# Reading a minibinder interface on a NO VEIN C-terminal domain-containing protein

The surface this binder covers combines one face of a helix, several neighbouring strands and the C-terminal tail of the target, a Protein NO VEIN C-terminal domain-containing protein. Its middle is largely nonpolar, with charged side chains around the rim. The binder, a 92-residue miniprotein, meets it with two helices and the loop between them.

Target sequence: MREGSNVSDHTRNAQAIAKAWRSAVHELDPDRYQIEPLVGPDLDQRLDILDTETHTAYEFKVSGKNATGEFYKDIVKVIVWNRRHKKSIVRLVFITEEEWGRKYLNAPMPREYVKYLETHGLDVLVEYVRHA

Starting binder sequence: MKKSNKSVKIDLEFKTKLKDDKGELREVSVIIDRIKENGKVRYRLSVINEDGEIKEVEITDKERDAIYGLAFVPSAAELLSRYISRLLKRLQ

Computed backbone of the complex, before any changes:
């Protein structure tokens, strides 16, 4: 019997996991991992987590129904970040719930974006959180 | 005789690598048990090394959720190792 399998339950669980993840990462190394840094001082957009040593952005997204839109928005946030900062982000790890992420991000068009960005110096990975 | 109101279920089980006392990465088994006792839920993290030695620590809901977020994200494997090691230091 699947518990918490509806869209609302997946969203709540992923939000809790993302919040716990950010807190744990920051506690481990607060100088290396920046939490919710502004993309620009004049912009109302933030990354979730920036690893300043590997130049990697980690983004948790909980909205399964709009996973593709959130994916593209995070890509644009990273592109804008790279225009505003001296040190470029070279890797975006987009972390989402497995069921919704596989359904929406294995489509041809997201794959074409990943291929394009890779050839332009941004490695985009889609990785998954599981939950019981 | 009063019956027990305790149940234990495996909440999460996986393998990963942790640094041993010499700094070398060694495979371990990681188990999170969900323990329900008299209506209250708590979680226990167990780490079992290659020699069968077990280290256990009680963890919070937040710490359980952090492990879930790190356990299946390949790009976070180093973070997972460091986080689990930090939790185990509570025994020391």

All structures and binding effects described here are computed, and none is an experimental observation.

The binder's first helix runs over target I17, A20 and W21 and reaches the tail around R130. Its loop crosses target V93, I95 and E127, and its second helix lies against target A24, L28 and Y33. Each step mutates the current lead, the best design so far, and is compared with it.

## The second helix and its surroundings

Step 1, L to K at position 79, underperforms by a wide margin in silico. Binder L79 rests against the rings of target W21 and Y33, whereas the lysine variant cannot be placed on the target with confidence. The likely reason is the cost of burying a charge among aromatic side chains.

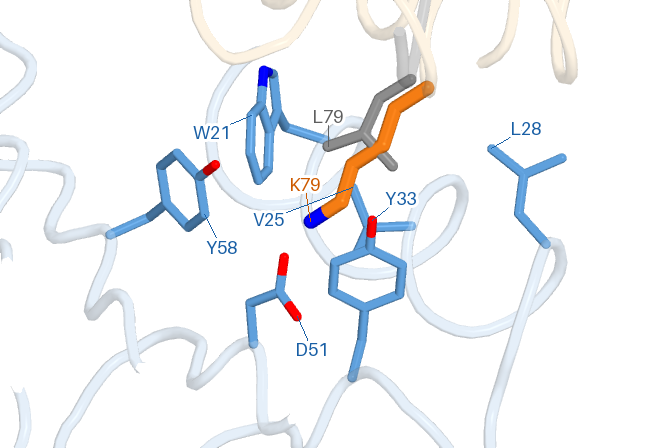
L to K at position 79, laid onto the earlier design's pose, with the old side chain gray, the new one orange, and target W21, V25, L28, Y33, D51 and Y58 blue. These views use one predicted model apiece and draw its polar contacts as dashes; the discussion ignores those that don't recur across predictions.

In step 2, R to E at position 82 is predicted to weaken binding. The arginine lies on target L28 and forms a salt bridge with target D29, despite the nearby positive charge of target R32. Glutamate keeps only the L28 contact, and binder S75 loses a backbone hydrogen bond to target Y58. Bringing an acid close to D29 may matter more than losing the bridge itself.

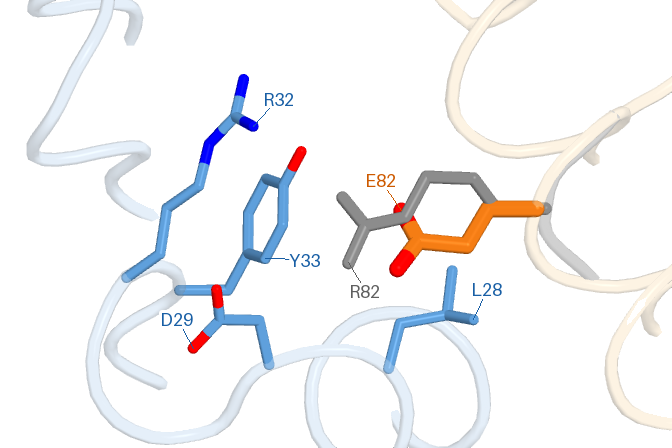
R to E at position 82, with target L28, D29, R32 and Y33.

Step 3 combines E to R at position 78 with R to W at position 82, and the result is far inferior by the score. No reliable complex emerges. Binder E78 only grazes target R32, but an arginine there could repel it, while tryptophan replaces the partner of target D29 with a bulky ring. Either mutation could be responsible.

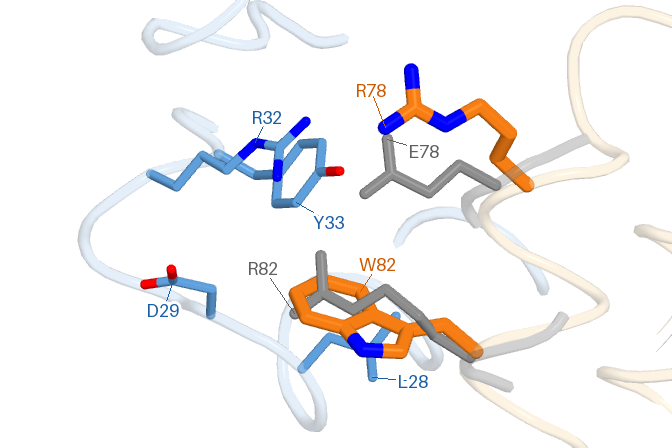
R to W at position 82 and E to R at position 78, with target L28, D29, R32 and Y33.

L to A at position 80, in step 4, leaves predicted binding essentially unchanged. Neither side chain makes lasting contact with the target, so this helix position seems to contribute little directly. The leucine stays.

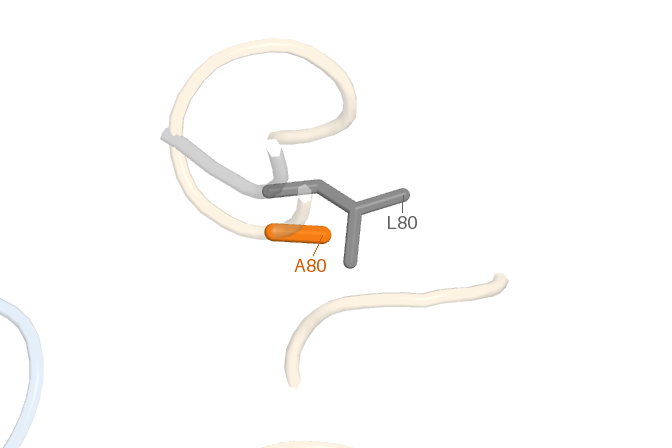
L to A at position 80, with no target residue near enough to draw.

Step 5 tries R to A at position 86 and comes out level by the score. The arginine lies against target E27 and L28 and hydrogen-bonds to the E27 backbone, while alanine merely brushes L28. Binder G69 also loses its backbone hydrogen bond to target W21. These interactions apparently add little overall, and the starting design remains the current lead.

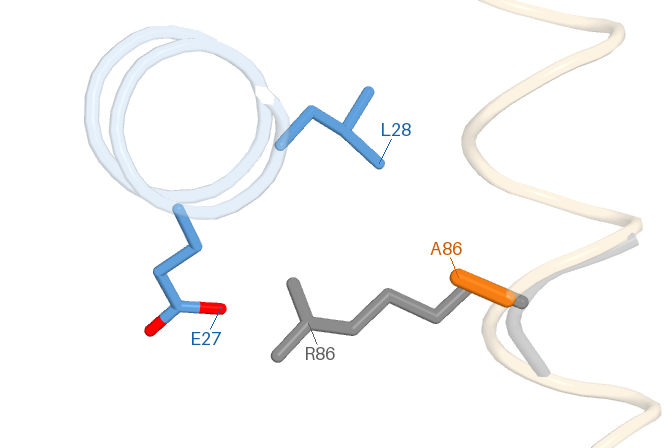
R to A at position 86, with target E27 and L28.

With L to V at position 79, step 6 performs about as well as the current lead in silico. Valine keeps target Y33 and exchanges target W21 for V25. Set beside the lysine result, this suggests that nonpolar character matters more here than exact shape. The mutation is not kept.

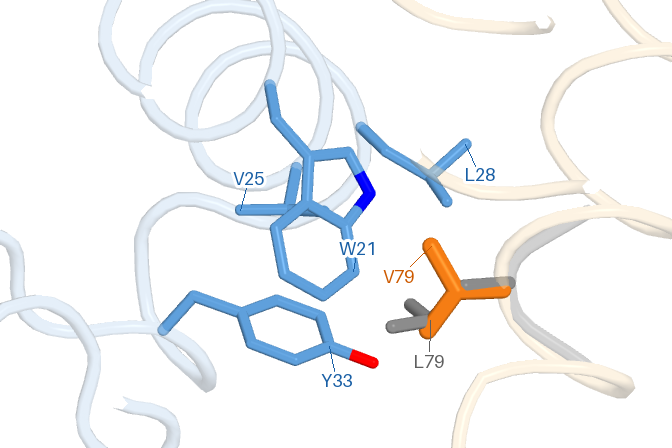
L to V at position 79, with target W21, V25, L28 and Y33.

## The loop and the acidic rim

Step 7, P to L at position 74, is inferior by the score. Proline sits against target E127, and leucine makes a backbone hydrogen bond to that residue instead. Farther away, binder Y68 loses target I17 and binder L79 loses target W21. Proline restricts the backbone, so it may hold the loop in a shape that seats both helices.

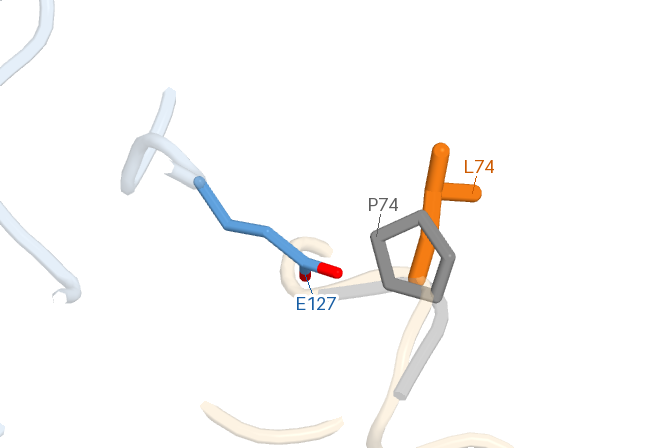
P to L at position 74, with target E127.

In step 8, E to L at position 78 together with R to D at position 86 is predicted to weaken binding sharply. The docking arrangement becomes too uncertain to read contacts from. Since alanine is tolerated at 86, losing the arginine is an unlikely explanation on its own. Aspartate may repel target E27, and leucine removes an acid near target R32, but the two effects cannot be separated.

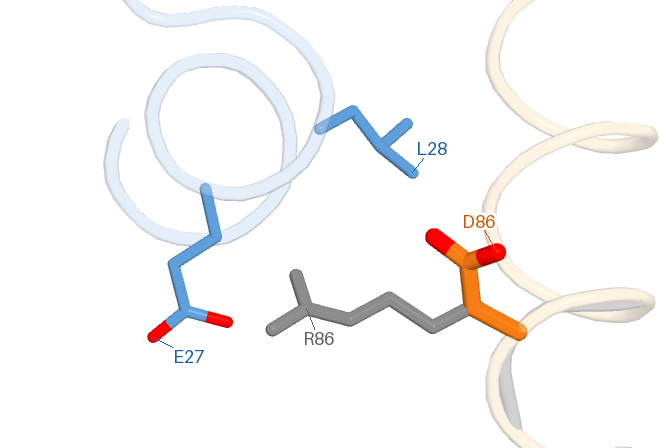
R to D at position 86, laid onto the earlier design's pose, with target E27 and L28.

## The first helix, from the target's tail to W21

Step 9, F to Q at position 72, outperforms the current lead in silico. Phenylalanine simply leans on target R130, whereas glutamine lies against target V129 and hydrogen-bonds to the R130 backbone. An amide can satisfy exposed main-chain groups as a phenyl ring cannot, which plausibly explains the gain. Binder V73 also picks up target W21, although binder D65 loses its packing on target I17 and binder G69 its hydrogen bond to W21. This variant becomes the current lead.

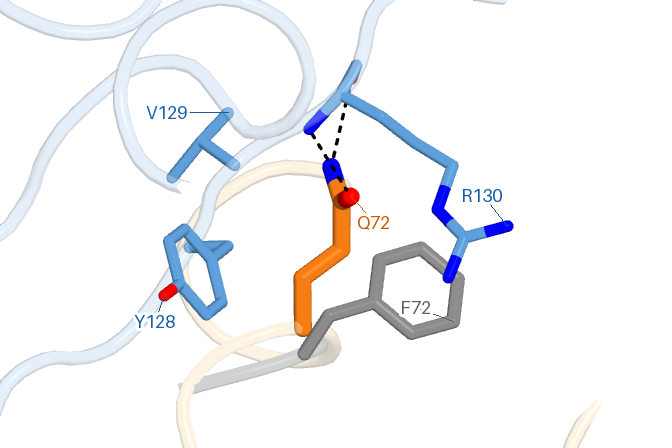
F to Q at position 72, with target Y128, V129 and R130.

For step 10, L to F at position 70 is predicted to strengthen binding. Leucine reaches only target W21, while phenylalanine covers W21, A24 and V25. The broader ring probably fills this nonpolar face of the target helix more completely. Binder Q72 also settles against target R130, and F70 is carried forward alongside it.

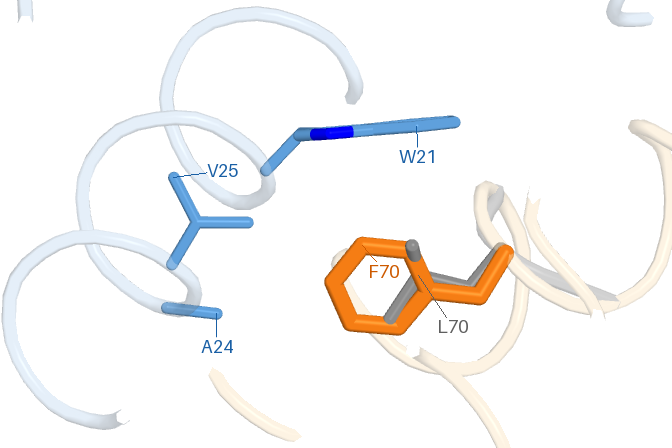
L to F at position 70, with target W21, A24 and V25.

Step 11 pairs Y to H at position 68 with Q to A at position 72 and underperforms heavily in silico. Binder Y68 spans target I17, R130, H131 and A132, with a hydrogen bond to the H131 backbone, and histidine retains only I17. Alanine loses the glutamine's bond to the target R130 backbone and scarcely reaches target Y128 and V129. Binder V73 and A76 also come away from target W21. Releasing the tail at two points is the likely cause, though each mutation's share is unknown.

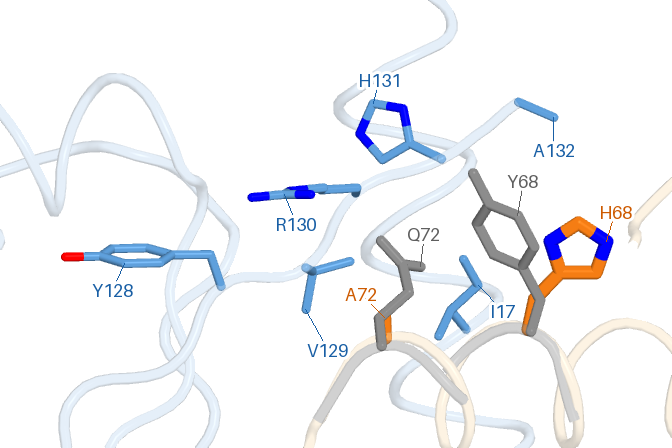
Y to H at position 68 and Q to A at position 72, with target I17, Y128, V129, R130, H131 and A132.

D to N at position 65, in step 12, makes no appreciable difference by the score. Both side chains only skim target A16, I17 and A20, so the charge has no obvious partner. The aspartate stays.

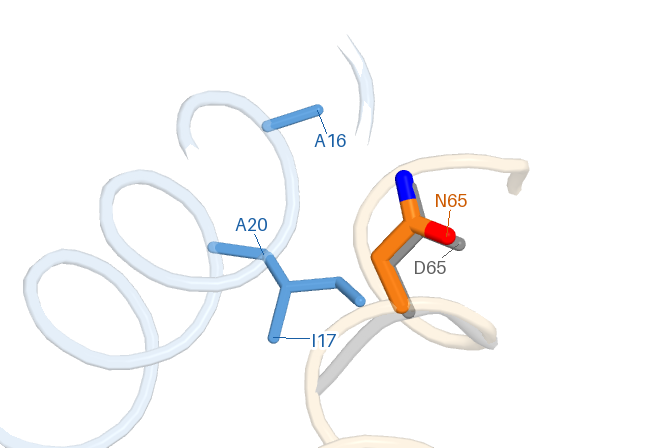
D to N at position 65, with target A16, I17 and A20.

## A binder strand and the central patch

Step 13, D to E at position 11, is neutral in silico. This position is in the binder's first strand, and neither acid engages the target steadily. Binder Y68 gains a hydrogen bond to the target A132 backbone, with no evident benefit, and the current lead stands.

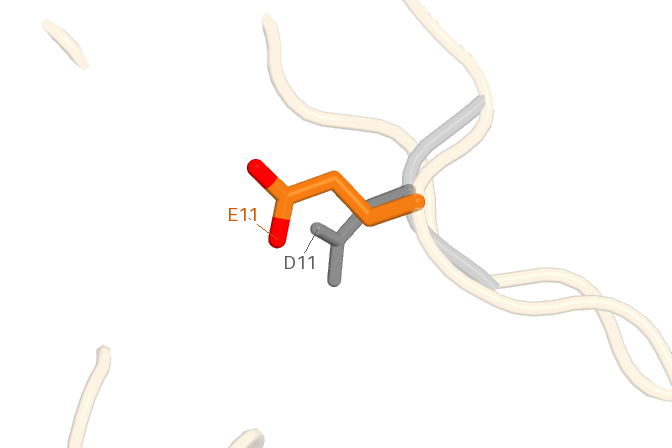
D to E at position 11, with no target residue close enough to show.

In step 14, F to Y at position 70 is inferior by the score. Tyrosine keeps the contacts with target W21, A24 and V25 and adds hydrogen bonds to the backbone of W21 and V25, so the contacts alone do not explain the loss. Possibly the hydroxyl pays more to shed water in this nonpolar site than those bonds return. Phenylalanine is retained.

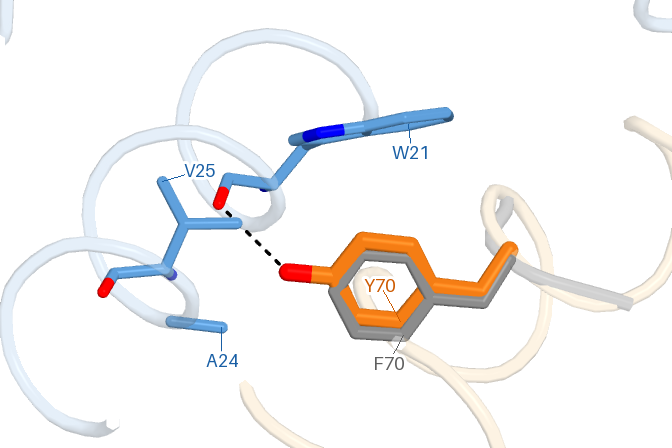
F to Y at position 70, with target W21, A24 and V25.

Step 15 makes V to T at position 73 and R to N at position 82, and predicted binding holds steady. Valine touches target W21, I95 and E127, while threonine keeps just I95. Asparagine stays on target L28 but gives up the salt bridge to target D29 and a hydrogen bond to target Y33. It also removes a positive charge beside target R32, which may compensate. The bridge thus looks dispensable, at least in this pair, but neither mutation is kept.

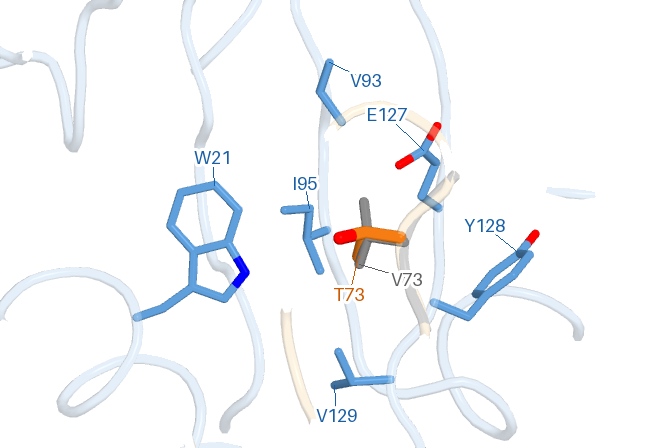
V to T at position 73, with target W21, V93, I95, E127, Y128 and V129.

## Along the target helix

K to E at position 62 with R to L at position 86, in step 16, is superior by the score. In the current lead, binder K62 makes only glancing contact with target A20. Glutamate packs there and forms a salt bridge with target K19, replacing a like charge with a complementary one. At 86, leucine gives up the hydrogen bond to the target E27 backbone but lies against both E27 and L28, where the arginine now packs only against L28. Both changes are chemically plausible, and neither can be credited alone. The pair joins the current lead.

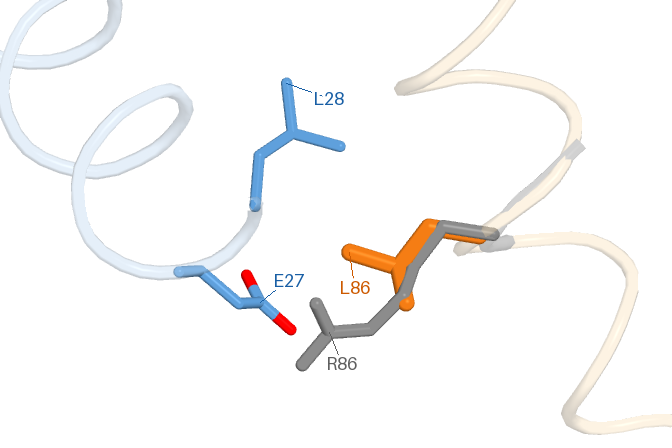
R to L at position 86, with target E27 and L28.

Step 17 combines D to E at position 11 with L to I at position 79 and matches the current lead in silico. Position 11 again stays clear of the target. Isoleucine keeps target V25 and Y33 and trades target W21 for Y58, consistent with a site that accepts several aliphatic shapes. Neither mutation is adopted.

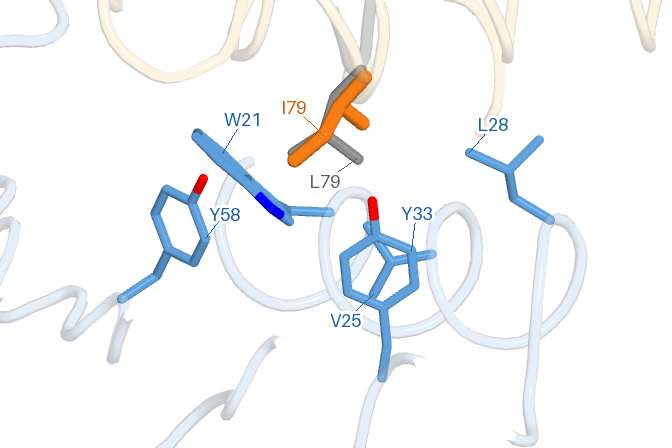
L to I at position 79, with target W21, V25, L28, Y33 and Y58.

Step 18 returns to D to N at position 65 and finds predicted binding about the same. Even with glutamate now at binder position 62, both residues remain at the fringe of target A16, I17 and A20. The current lead is unchanged.

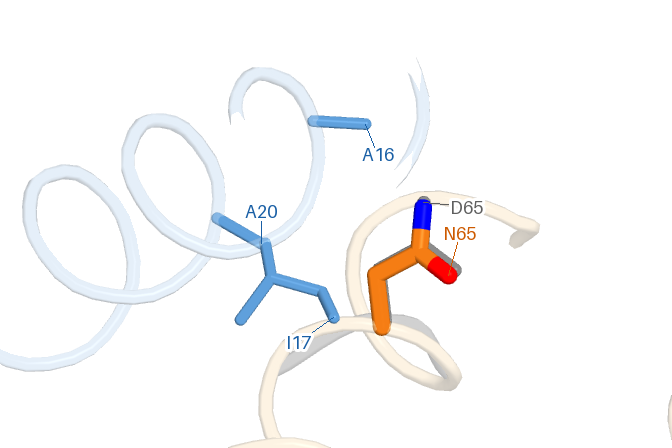
D to N at position 65, beside target A16, I17 and A20.

## What this surface favors

The best design overall comes from step 16. It carries K to E at position 62, L to F at position 70, F to Q at position 72 and R to L at position 86. It is far superior to the start by the score, and its interface is predicted with confidence.

Final binder sequence: MKKSNKSVKIDLEFKTKLKDDKGELREVSVIIDRIKENGKVRYRLSVINEDGEIKEVEITDEERDAIYGFAQVPSAAELLSRYISLLLKRLQ

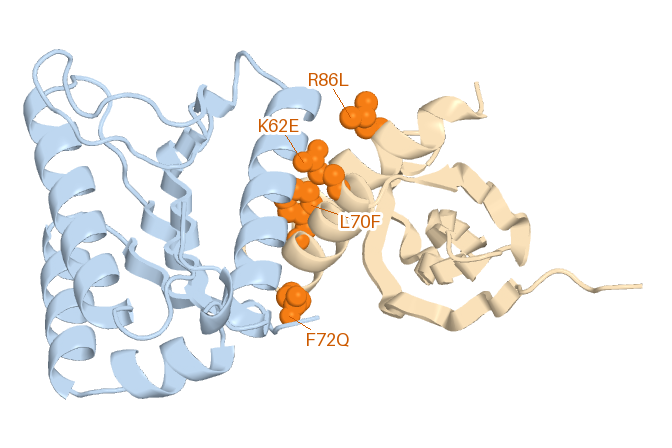
The whole final complex, with the target pale blue, the binder pale orange, and side chains that differ from the start as orange spheres.

The predictions favor a nonpolar centre over target W21, A24, V25 and Y33. Binder position 70 does best with phenylalanine, ahead of both leucine and tyrosine. Position 79 takes leucine, valine or isoleucine, but lysine should be avoided.

At the target's tail, they favor side chains that can both pack and hydrogen-bond to the backbone: glutamine at binder position 72 and, on the evidence of a paired mutation, tyrosine at 68. In the binder's loop, proline is preferred to leucine at 74. Binder S75 bonds to target E127, and binder Y83 covers target A24 and L28, though neither is tested by mutation.

Around the rim, the predictions favor glutamate at binder position 62, facing target K19, together with leucine at 86 over target E27 and L28. They argue against an acid at 82 and, less certainly, against an acid at 86, tryptophan at 82 or replacing binder E78, which pairs with target R32 in the final model. Binder positions 11, 65 and 80 appear indifferent to the substitutions tried.